Engineer: The target is the ArpU family phage transcriptional regulator from Lentilactobacillus hilgardii.

Target sequence: MSTETINHQINQGATIKKAKQFLKEYDSWHLTTLRLRQASQIRVLSPVEEKQLAKASFECQVRQKTLDVMRETDDVSSLLADLLRWRYLCHWTVPKICQQLADKYQLGYLSERTYMRYQNHAILNFAILCPIDLLIQKN

Starting minibinder: SESAEEELEKIVDRVFEQFFKLRKALLSNPSSDPGAFRKAKKAFEQNFDKALDEVAEYYQKLQ

The two are predicted to dock like this:
């Protein structure tokens, strides 16, 4: 079974939508870790708060580790991982990401239209690679 | 605390290692079906939930 086989059997649009939301949720989980870590410096966290911190930290790490694995796969996957990290974890604008990708990967120029194709491929590859099930089956 | 975060990182690394070994095996086998791959992800999600409970309990014991 190949990535192409998986792509033909899933609803790519729905999968992209679900995985994009999953990536956008990084901010909420990250803020939760910051809040609870700061609270833990001045008081003992309750068992509920300890579970909340562990959950939020895990959610942040799942997204980061998946991107790390993408980056380590090959040069194309590394470019796609940088795109997702800069867009969803760092909140860079599309024009800034296009310029940085072009500079880092020696592309000369990256149009926003090409960026959108790369973003969709990146999100699909992320959804396949991620241990959390983000894949939506075809009707 | 700091040691709880180190323990969480070890658990996450272990779970990712297990998942990537399974993914490599499934994707390299032409007869594998995507349903088996998605079932493996669901099993990992259930194991992640259990691991999170263990991490929270471990962190409480360090207090």
């Amino acid at each position: 079974m190949s990535t192409e086989t998986i792509n033909h059997q899933i609803n790519q649009g729905a999968t992209i939508k679900k995985a994009k939301q999953f990536l956008k949720e990084y901010d909420s989980w990250h803020l939760t870790t910051l809040r609870l870590r700061q609270a833990s410096q001045i008081r003992v966290l309750s068992p509920v708060e300890e579970k909340q911190l562990a959950k939020a930290s895990f959610e942040c790490q799942v997204r980061q580790k998946t991107l790390d694995v993408m980056r380590e796969t090959d040069d194309v996957s590394s470019l796609l991982a940088d795109l997702l990290r800069w867009r969803y974890l760092c909140h860079w604008t599309v024009p800034k990401i296009c310029q940085q990708l072009a500079d880092k990967y020696q592309l000369g120029y990256l149009s926003e239209r090409t960026y959108m194709r790369y973003q969709n491929h990146a999100i699909l590859n992320f959804a396949i690679l991620c241990p959390i099930d983000l894949l939506i089956q075809k009707n | 605390s700091e040691s709880a975060e180190e323990e969480l990182e070890k658990i996450v690394d272990r779970v990712f290692e297990q998942f990537f070994k399974l993914r490599k095996a499934l994707l390299s086998n032409p007869s594998s079906d995507p349903g088996a791959f998605r079932k493996a992800k669901k099993a990992f999600e259930q194991n992640f939930d259990k691991a999170l409970d263990e991490v929270a309990e471990y962190y409480q014991k360090l207090q």

All structures and outcomes here are computed predictions, with nothing measured experimentally.

The first round is E9→K + F19→M. Binder E9 grazes target Q61, and F19 rests against target C130 and P131. Is this a gain or a loss for binding?

Analyst: A predicted loss, so the starting design stays. No reliable bound arrangement emerges, and the two substitutions cannot be judged separately.

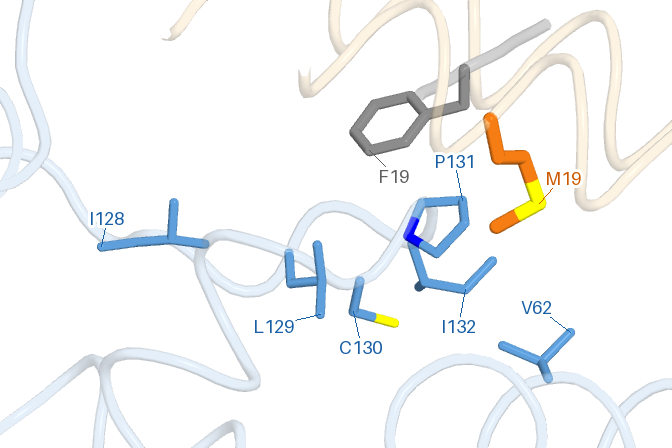
F19→M overlaid on the earlier pose near target V62 and I128 to I132, with the old side chain gray, the new orange and target residues blue. Here and below, any dashes link polar atoms that lie close in one sampled model; the text goes by what most predictions agree on, which may be fewer bonds.

Engineer: Binder L52 lies against target A54 and K55. Does L52→Y lose affinity?

Analyst: Yes, predicted affinity drops, and the binder cannot be placed with confidence. Tyrosine may be too bulky to sit against that target helix.

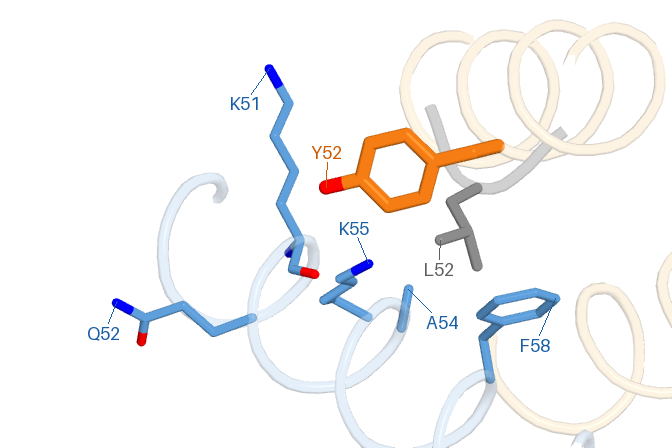
L52→Y near target K51, A54, K55 and F58.

Engineer: P34, in the binder's second helix, touches target M1 and Q9. Is P34→L an improvement or a regression?

Analyst: A predicted improvement, and it carries forward. Leucine keeps target Q9 and trades M1 for Q137, while binder L27 gains a backbone hydrogen bond with target M1. The longer side chain may better bridge the target's two terminal regions.

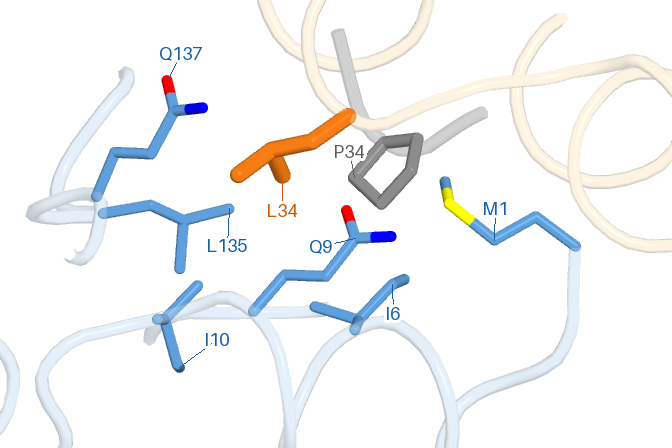
P34→L near target M1, Q9, L135 and Q137.

Engineer: The binder's loop residue P30 brushes target M1, and its terminal Q63 has no stable contact. Does P30→L + Q63→K retain, exceed or fall short of the best design so far?

Analyst: Its computed binding falls short. With no dependable model of the complex, the cause is unclear.

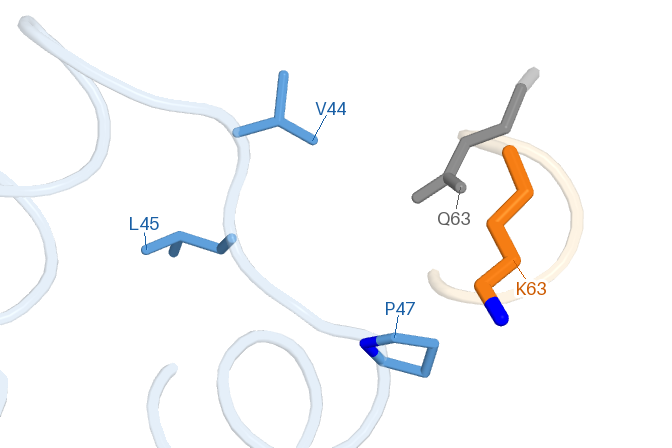
Q63→K overlaid on the earlier pose near target V44, L45 and P47.

Engineer: Next is P30→R + F48→L. Binder P30 skims target M1, and F48 meets target K55 and F58. Does this favor binding?

Analyst: It is predicted to disfavor it. Arginine still only skims M1, and leucine keeps F58 but loses K55. Either substitution could be responsible.

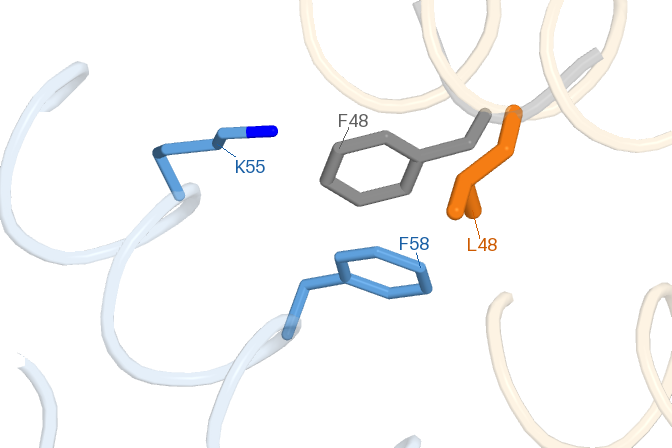
F48→L beside target K55 and F58.

Engineer: Binder L34 touches target Q9 and Q137, while K41 hydrogen-bonds to the target backbone at A127, I128 and C130. Is L34→P + K41→R a gain or a loss?

Analyst: A predicted loss, with no trustworthy placement. This undoes a helpful substitution, and arginine's broad tip may also fit poorly where lysine's compact ammonium group reaches three backbone carbonyls.

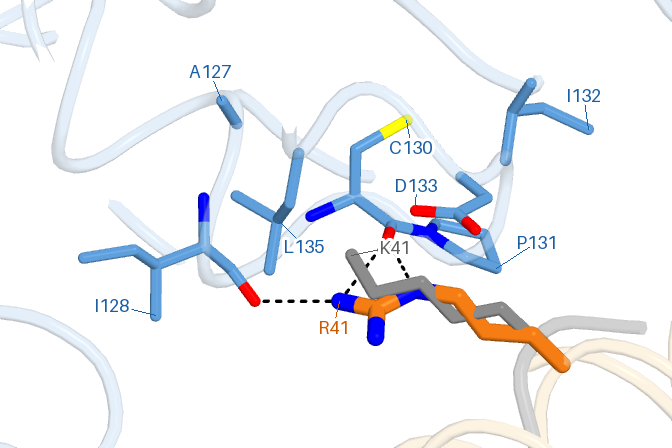
K41→R near target A127, I128, C130 and D133.

Engineer: V12, in the binder's first helix, contacts target F58. Does V12→F cost affinity?

Analyst: No, predicted affinity rises greatly, making this the best design so far. Phenylalanine reaches target A54 as well as F58, and binder F16 picks up target Q61. The ring probably covers hydrophobic surface that valine leaves exposed.

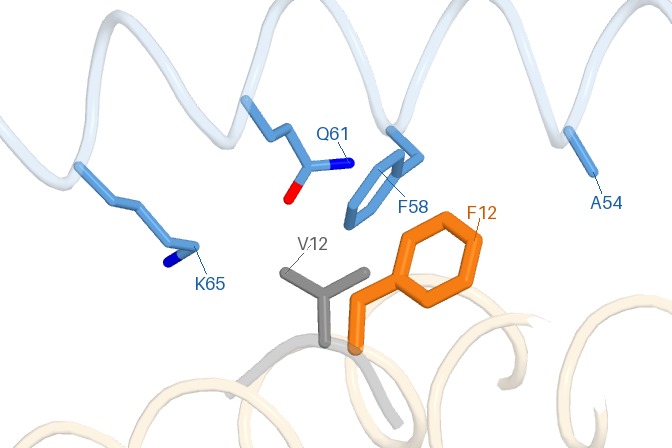
V12→F near target A54, F58, Q61 and K65.

Engineer: Binder R38 forms a salt bridge with target D133 and hydrogen bonds with target Q137 and the L135 backbone. Is R38→K an improvement or a regression?

Analyst: Neither; it is modelled as on par, so arginine stays. Lysine keeps the salt bridge and backbone bond and now simply leans on Q137. The shared positive charge seems to be what matters.

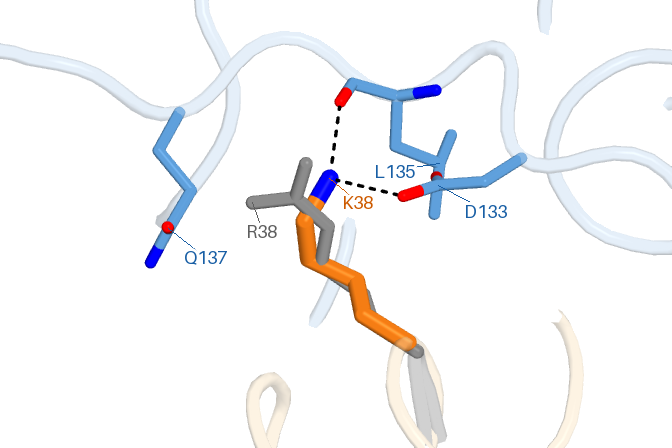
R38→K beside target D133, L135 and Q137.

Engineer: R38→E replaces that same partner of target D133. Does it retain the binding?

Analyst: It falls far short in the predictions. Glutamate keeps only the hydrogen bond to target Q137, and binder K41 loses its bond to target I128. Repulsion from the negatively charged D133 is the likely cause.

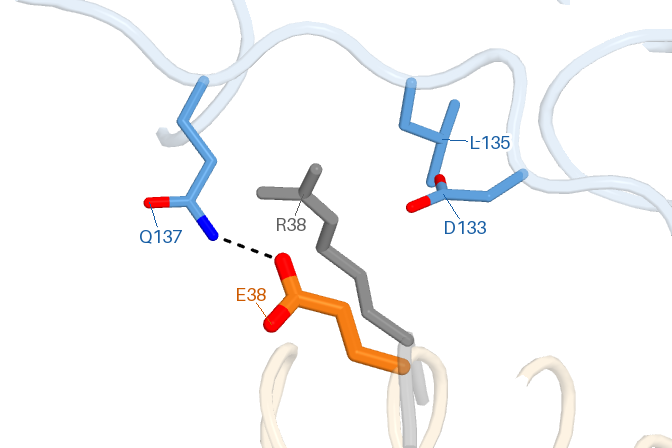
R38→E beside target D133, L135 and Q137.

Engineer: In the binder's loop, N29 shares a backbone hydrogen bond with target M1, which D33 hardly reaches. Does N29→I + D33→Y favor binding?

Analyst: It strongly disfavors predicted binding. Isoleucine's backbone pairs with target I6 instead, tyrosine finds no lasting partner, and binder L26 and L27 lose their backbone bonds to M1. The target's N-terminus seems to be rearranged unfavorably, though by which substitution is unknown.

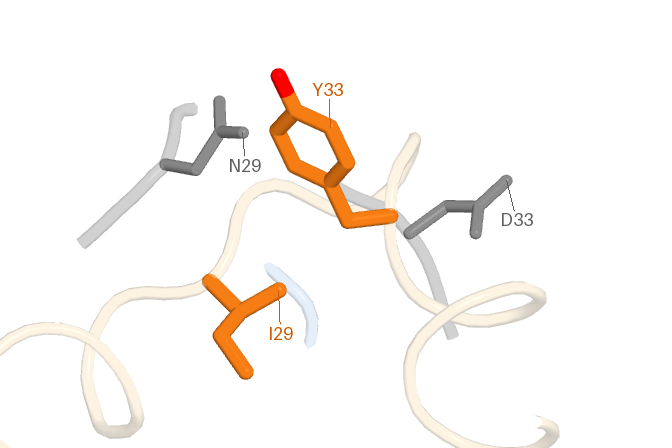
N29→I + D33→Y, with the old binder overlaid on the new pose.

Engineer: Binder F44 nestles against target F58, P131 and I132, and Q63 currently touches target P47. Is F44→Y + Q63→W a gain or a loss?

Analyst: A large predicted loss. Tyrosine loses I132, tryptophan moves to target V44, and binder F12 loses target A54. A hydroxyl may be unwelcome in that hydrophobic cluster, but the tryptophan could also contribute.

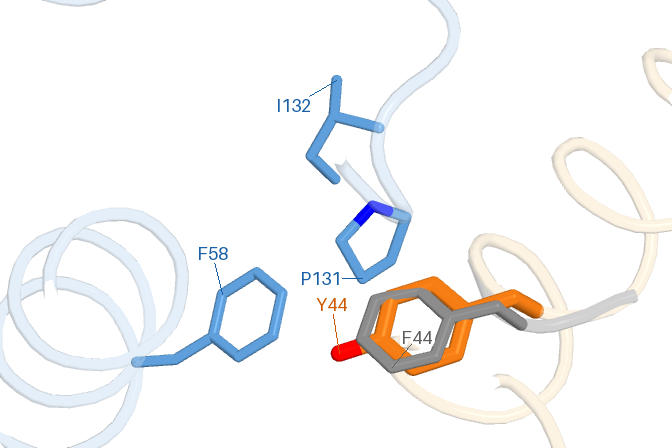
F44→Y beside target F58, P131 and I132.

Engineer: Now P30→L comes alone, where the binder only brushes target M1. Is affinity lost?

Analyst: Yes, computed affinity falls sharply. Leucine makes the same faint contact, but binder L26 loses its backbone bond to M1, and binder E45 loses target I132. The effect may be indirect, through the loop's shape.

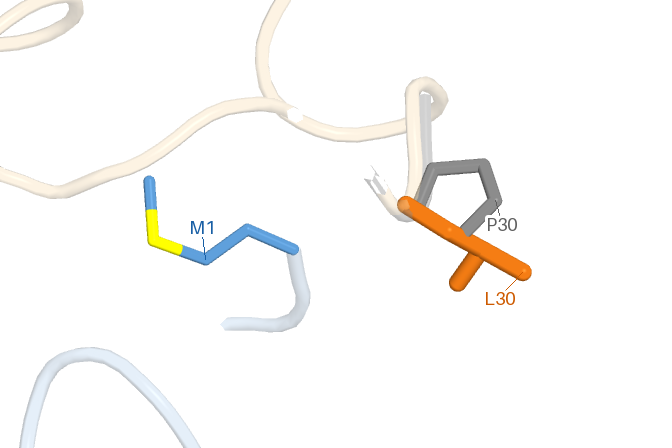
P30→L near target M1.

Engineer: Binder F19 covers target C130 and P131, and R38 bonds with target D133, L135 and Q137. Is F19→T + R38→Y an improvement or a regression?

Analyst: A predicted regression. Threonine reaches only P131, while tyrosine touches all three of arginine's partners without the salt bridge or hydrogen bonds. Both changes plausibly cost something.

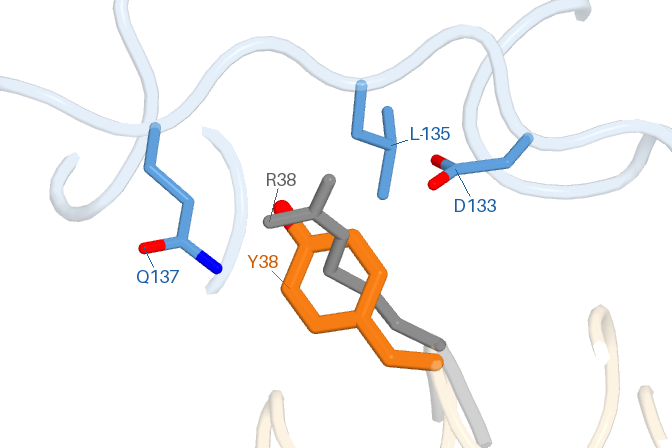
R38→Y beside target D133, L135 and Q137.

Engineer: Binder R23 lies against target L129, and Y59 against target E50. Does R23→F + Y59→K match, exceed or fall short of the best design so far?

Analyst: It exceeds it in predicted binding, and both substitutions carry forward. Phenylalanine spans target I128 and L129, and lysine adds a salt bridge with E50, although three backbone bonds to target M1 disappear. Each new side chain suits its partners, so neither can take sole credit.

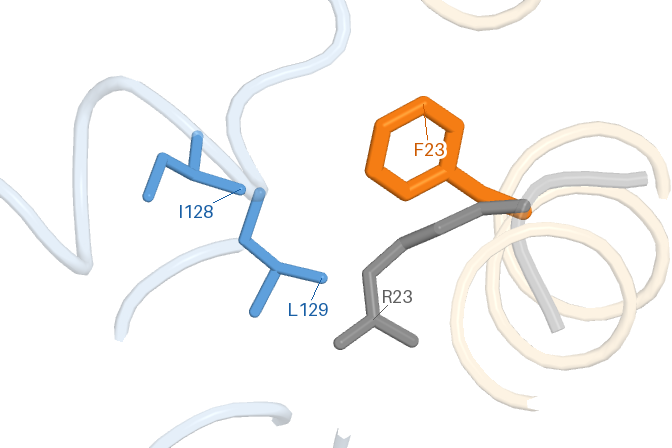
R23→F beside target I128 and L129.

Engineer: Binder K41 still bonds to the target backbone at A127, I128 and C130. Does K41→W favor or disfavor binding?

Analyst: It heavily disfavors modelled binding, leaving no credible complex. A bulky indole presumably cannot fit there or reproduce lysine's three hydrogen bonds.

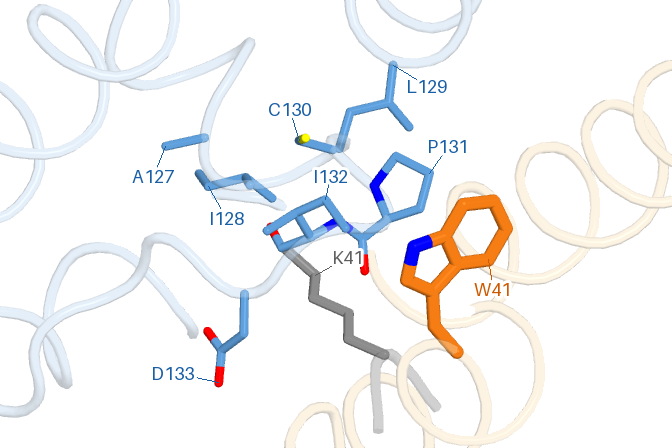
K41→W overlaid on the earlier pose near target A127 to D133.

Engineer: Binder L27 now shares a backbone hydrogen bond with target S2. Is L27→M a gain or a loss?

Analyst: The prediction is a wash, so leucine stays. Methionine bonds through its backbone to target M1 and touches M1 and S2, but binder L34 loses its bond to target Q9 and its contact with I10. These changes may cancel.

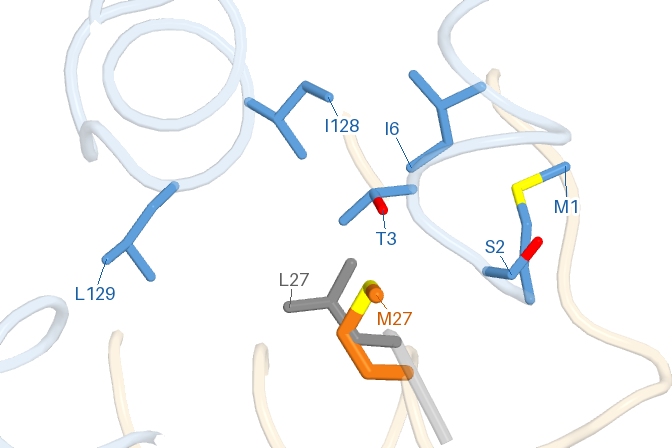
L27→M near target M1, S2, I6 and L129.

Engineer: Binder F20 sits among target K65, T66, V69, L129 and P131, while K24 just grazes V69. Does F20→E + K24→L lose affinity?

Analyst: Yes, much of the predicted affinity goes. Glutamate scarcely reaches V69, and leucine only brushes target M1. Putting a charge in place of a well-packed ring is the likelier cause, though it is not isolated.

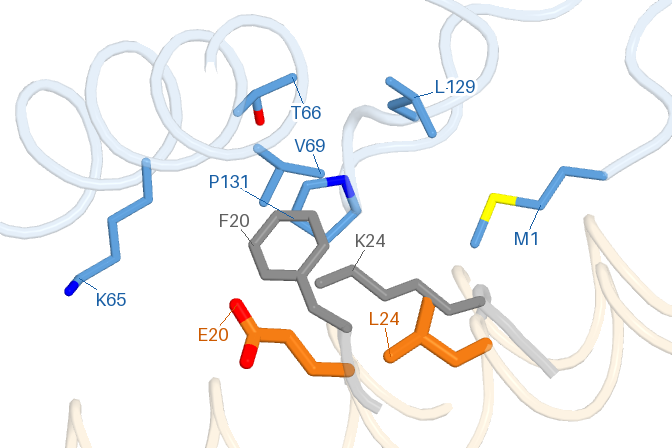
F20→E + K24→L near target M1, K65, T66, V69, L129 and P131.

Engineer: Binder L8 has no consistent target contact, and F48 meets target K55 and F58. Is L8→V + F48→I an improvement or a regression?

Analyst: A computed improvement, and both are kept. Valine stays off the interface, isoleucine contacts only F58, and binder F44 gains target I132. Neighboring side chains may settle better, but neither substitution is isolated. The earlier leucine at 48 also kept only F58, so losing K55 cannot explain the opposite outcomes.

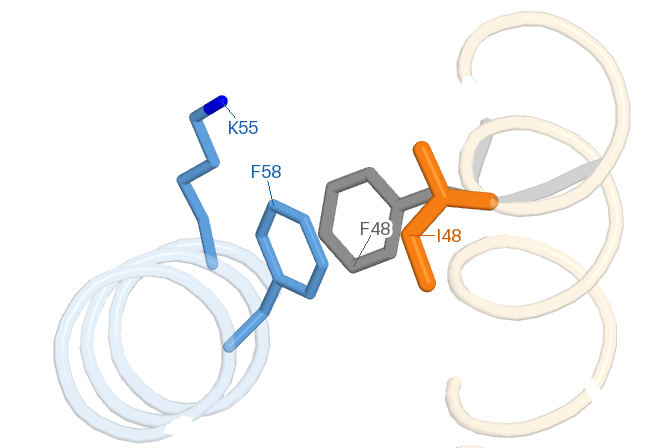
F48→I beside target K55 and F58.

Engineer: Binder P30 still skims target M1. Does P30→S retain, exceed or fall short of the current binding?

Analyst: It is predicted to retain it, and proline stays. Serine skims M1 too, and a salt bridge appears between binder E5 and target R37 without evident benefit. Proline therefore seems dispensable, with a small polar residue tolerated better than leucine.

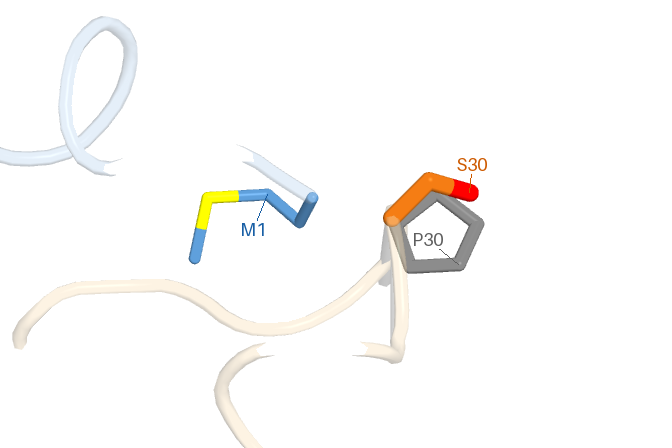
P30→S near target M1.

Engineer: Which design is best overall?

Analyst: The one carrying L8→V + V12→F + R23→F + P34→L + F48→I + Y59→K. It is predicted to bind far better than the start, with a confidently modelled interface.

Final sequence: SESAEEEVEKIFDRVFEQFFKLFKALLSNPSSDLGAFRKAKKAFEQNIDKALDEVAEYKQKLQ

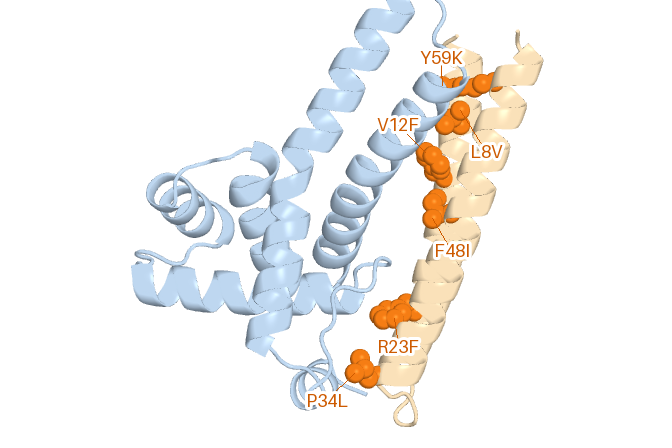
The final complex, with the target pale blue, the binder pale orange and side chains that differ from the start as orange spheres.

Engineer: What does this target want from a binder?

Analyst: The predictions favor broad hydrophobic coverage of two target stretches, A54 to V69 and I128 to I132. Binder F12, F16, I48 and L52 cover the first, F19 and F23 cover the second, and F20 and F44 bridge them. The clearest single gain is the aromatic ring at binder position 12. Leucine at 34 also helps, near target Q9 and Q137.

Around that core, they favor positive side chains on the binder: lysine at 41 for the target's backbone carbonyls, arginine or lysine at 38 for target D133, and possibly lysine at 59 for target E50. Binder D13 and D53 pair with target K65 and K51, though neither is varied.

They disfavor an acid at binder position 38, tryptophan at 41, tyrosine at 52 and leucine at 30. Paired substitutions also suggest, less firmly, avoiding smaller or more polar replacements for the binder's rings at 19, 20 and 44.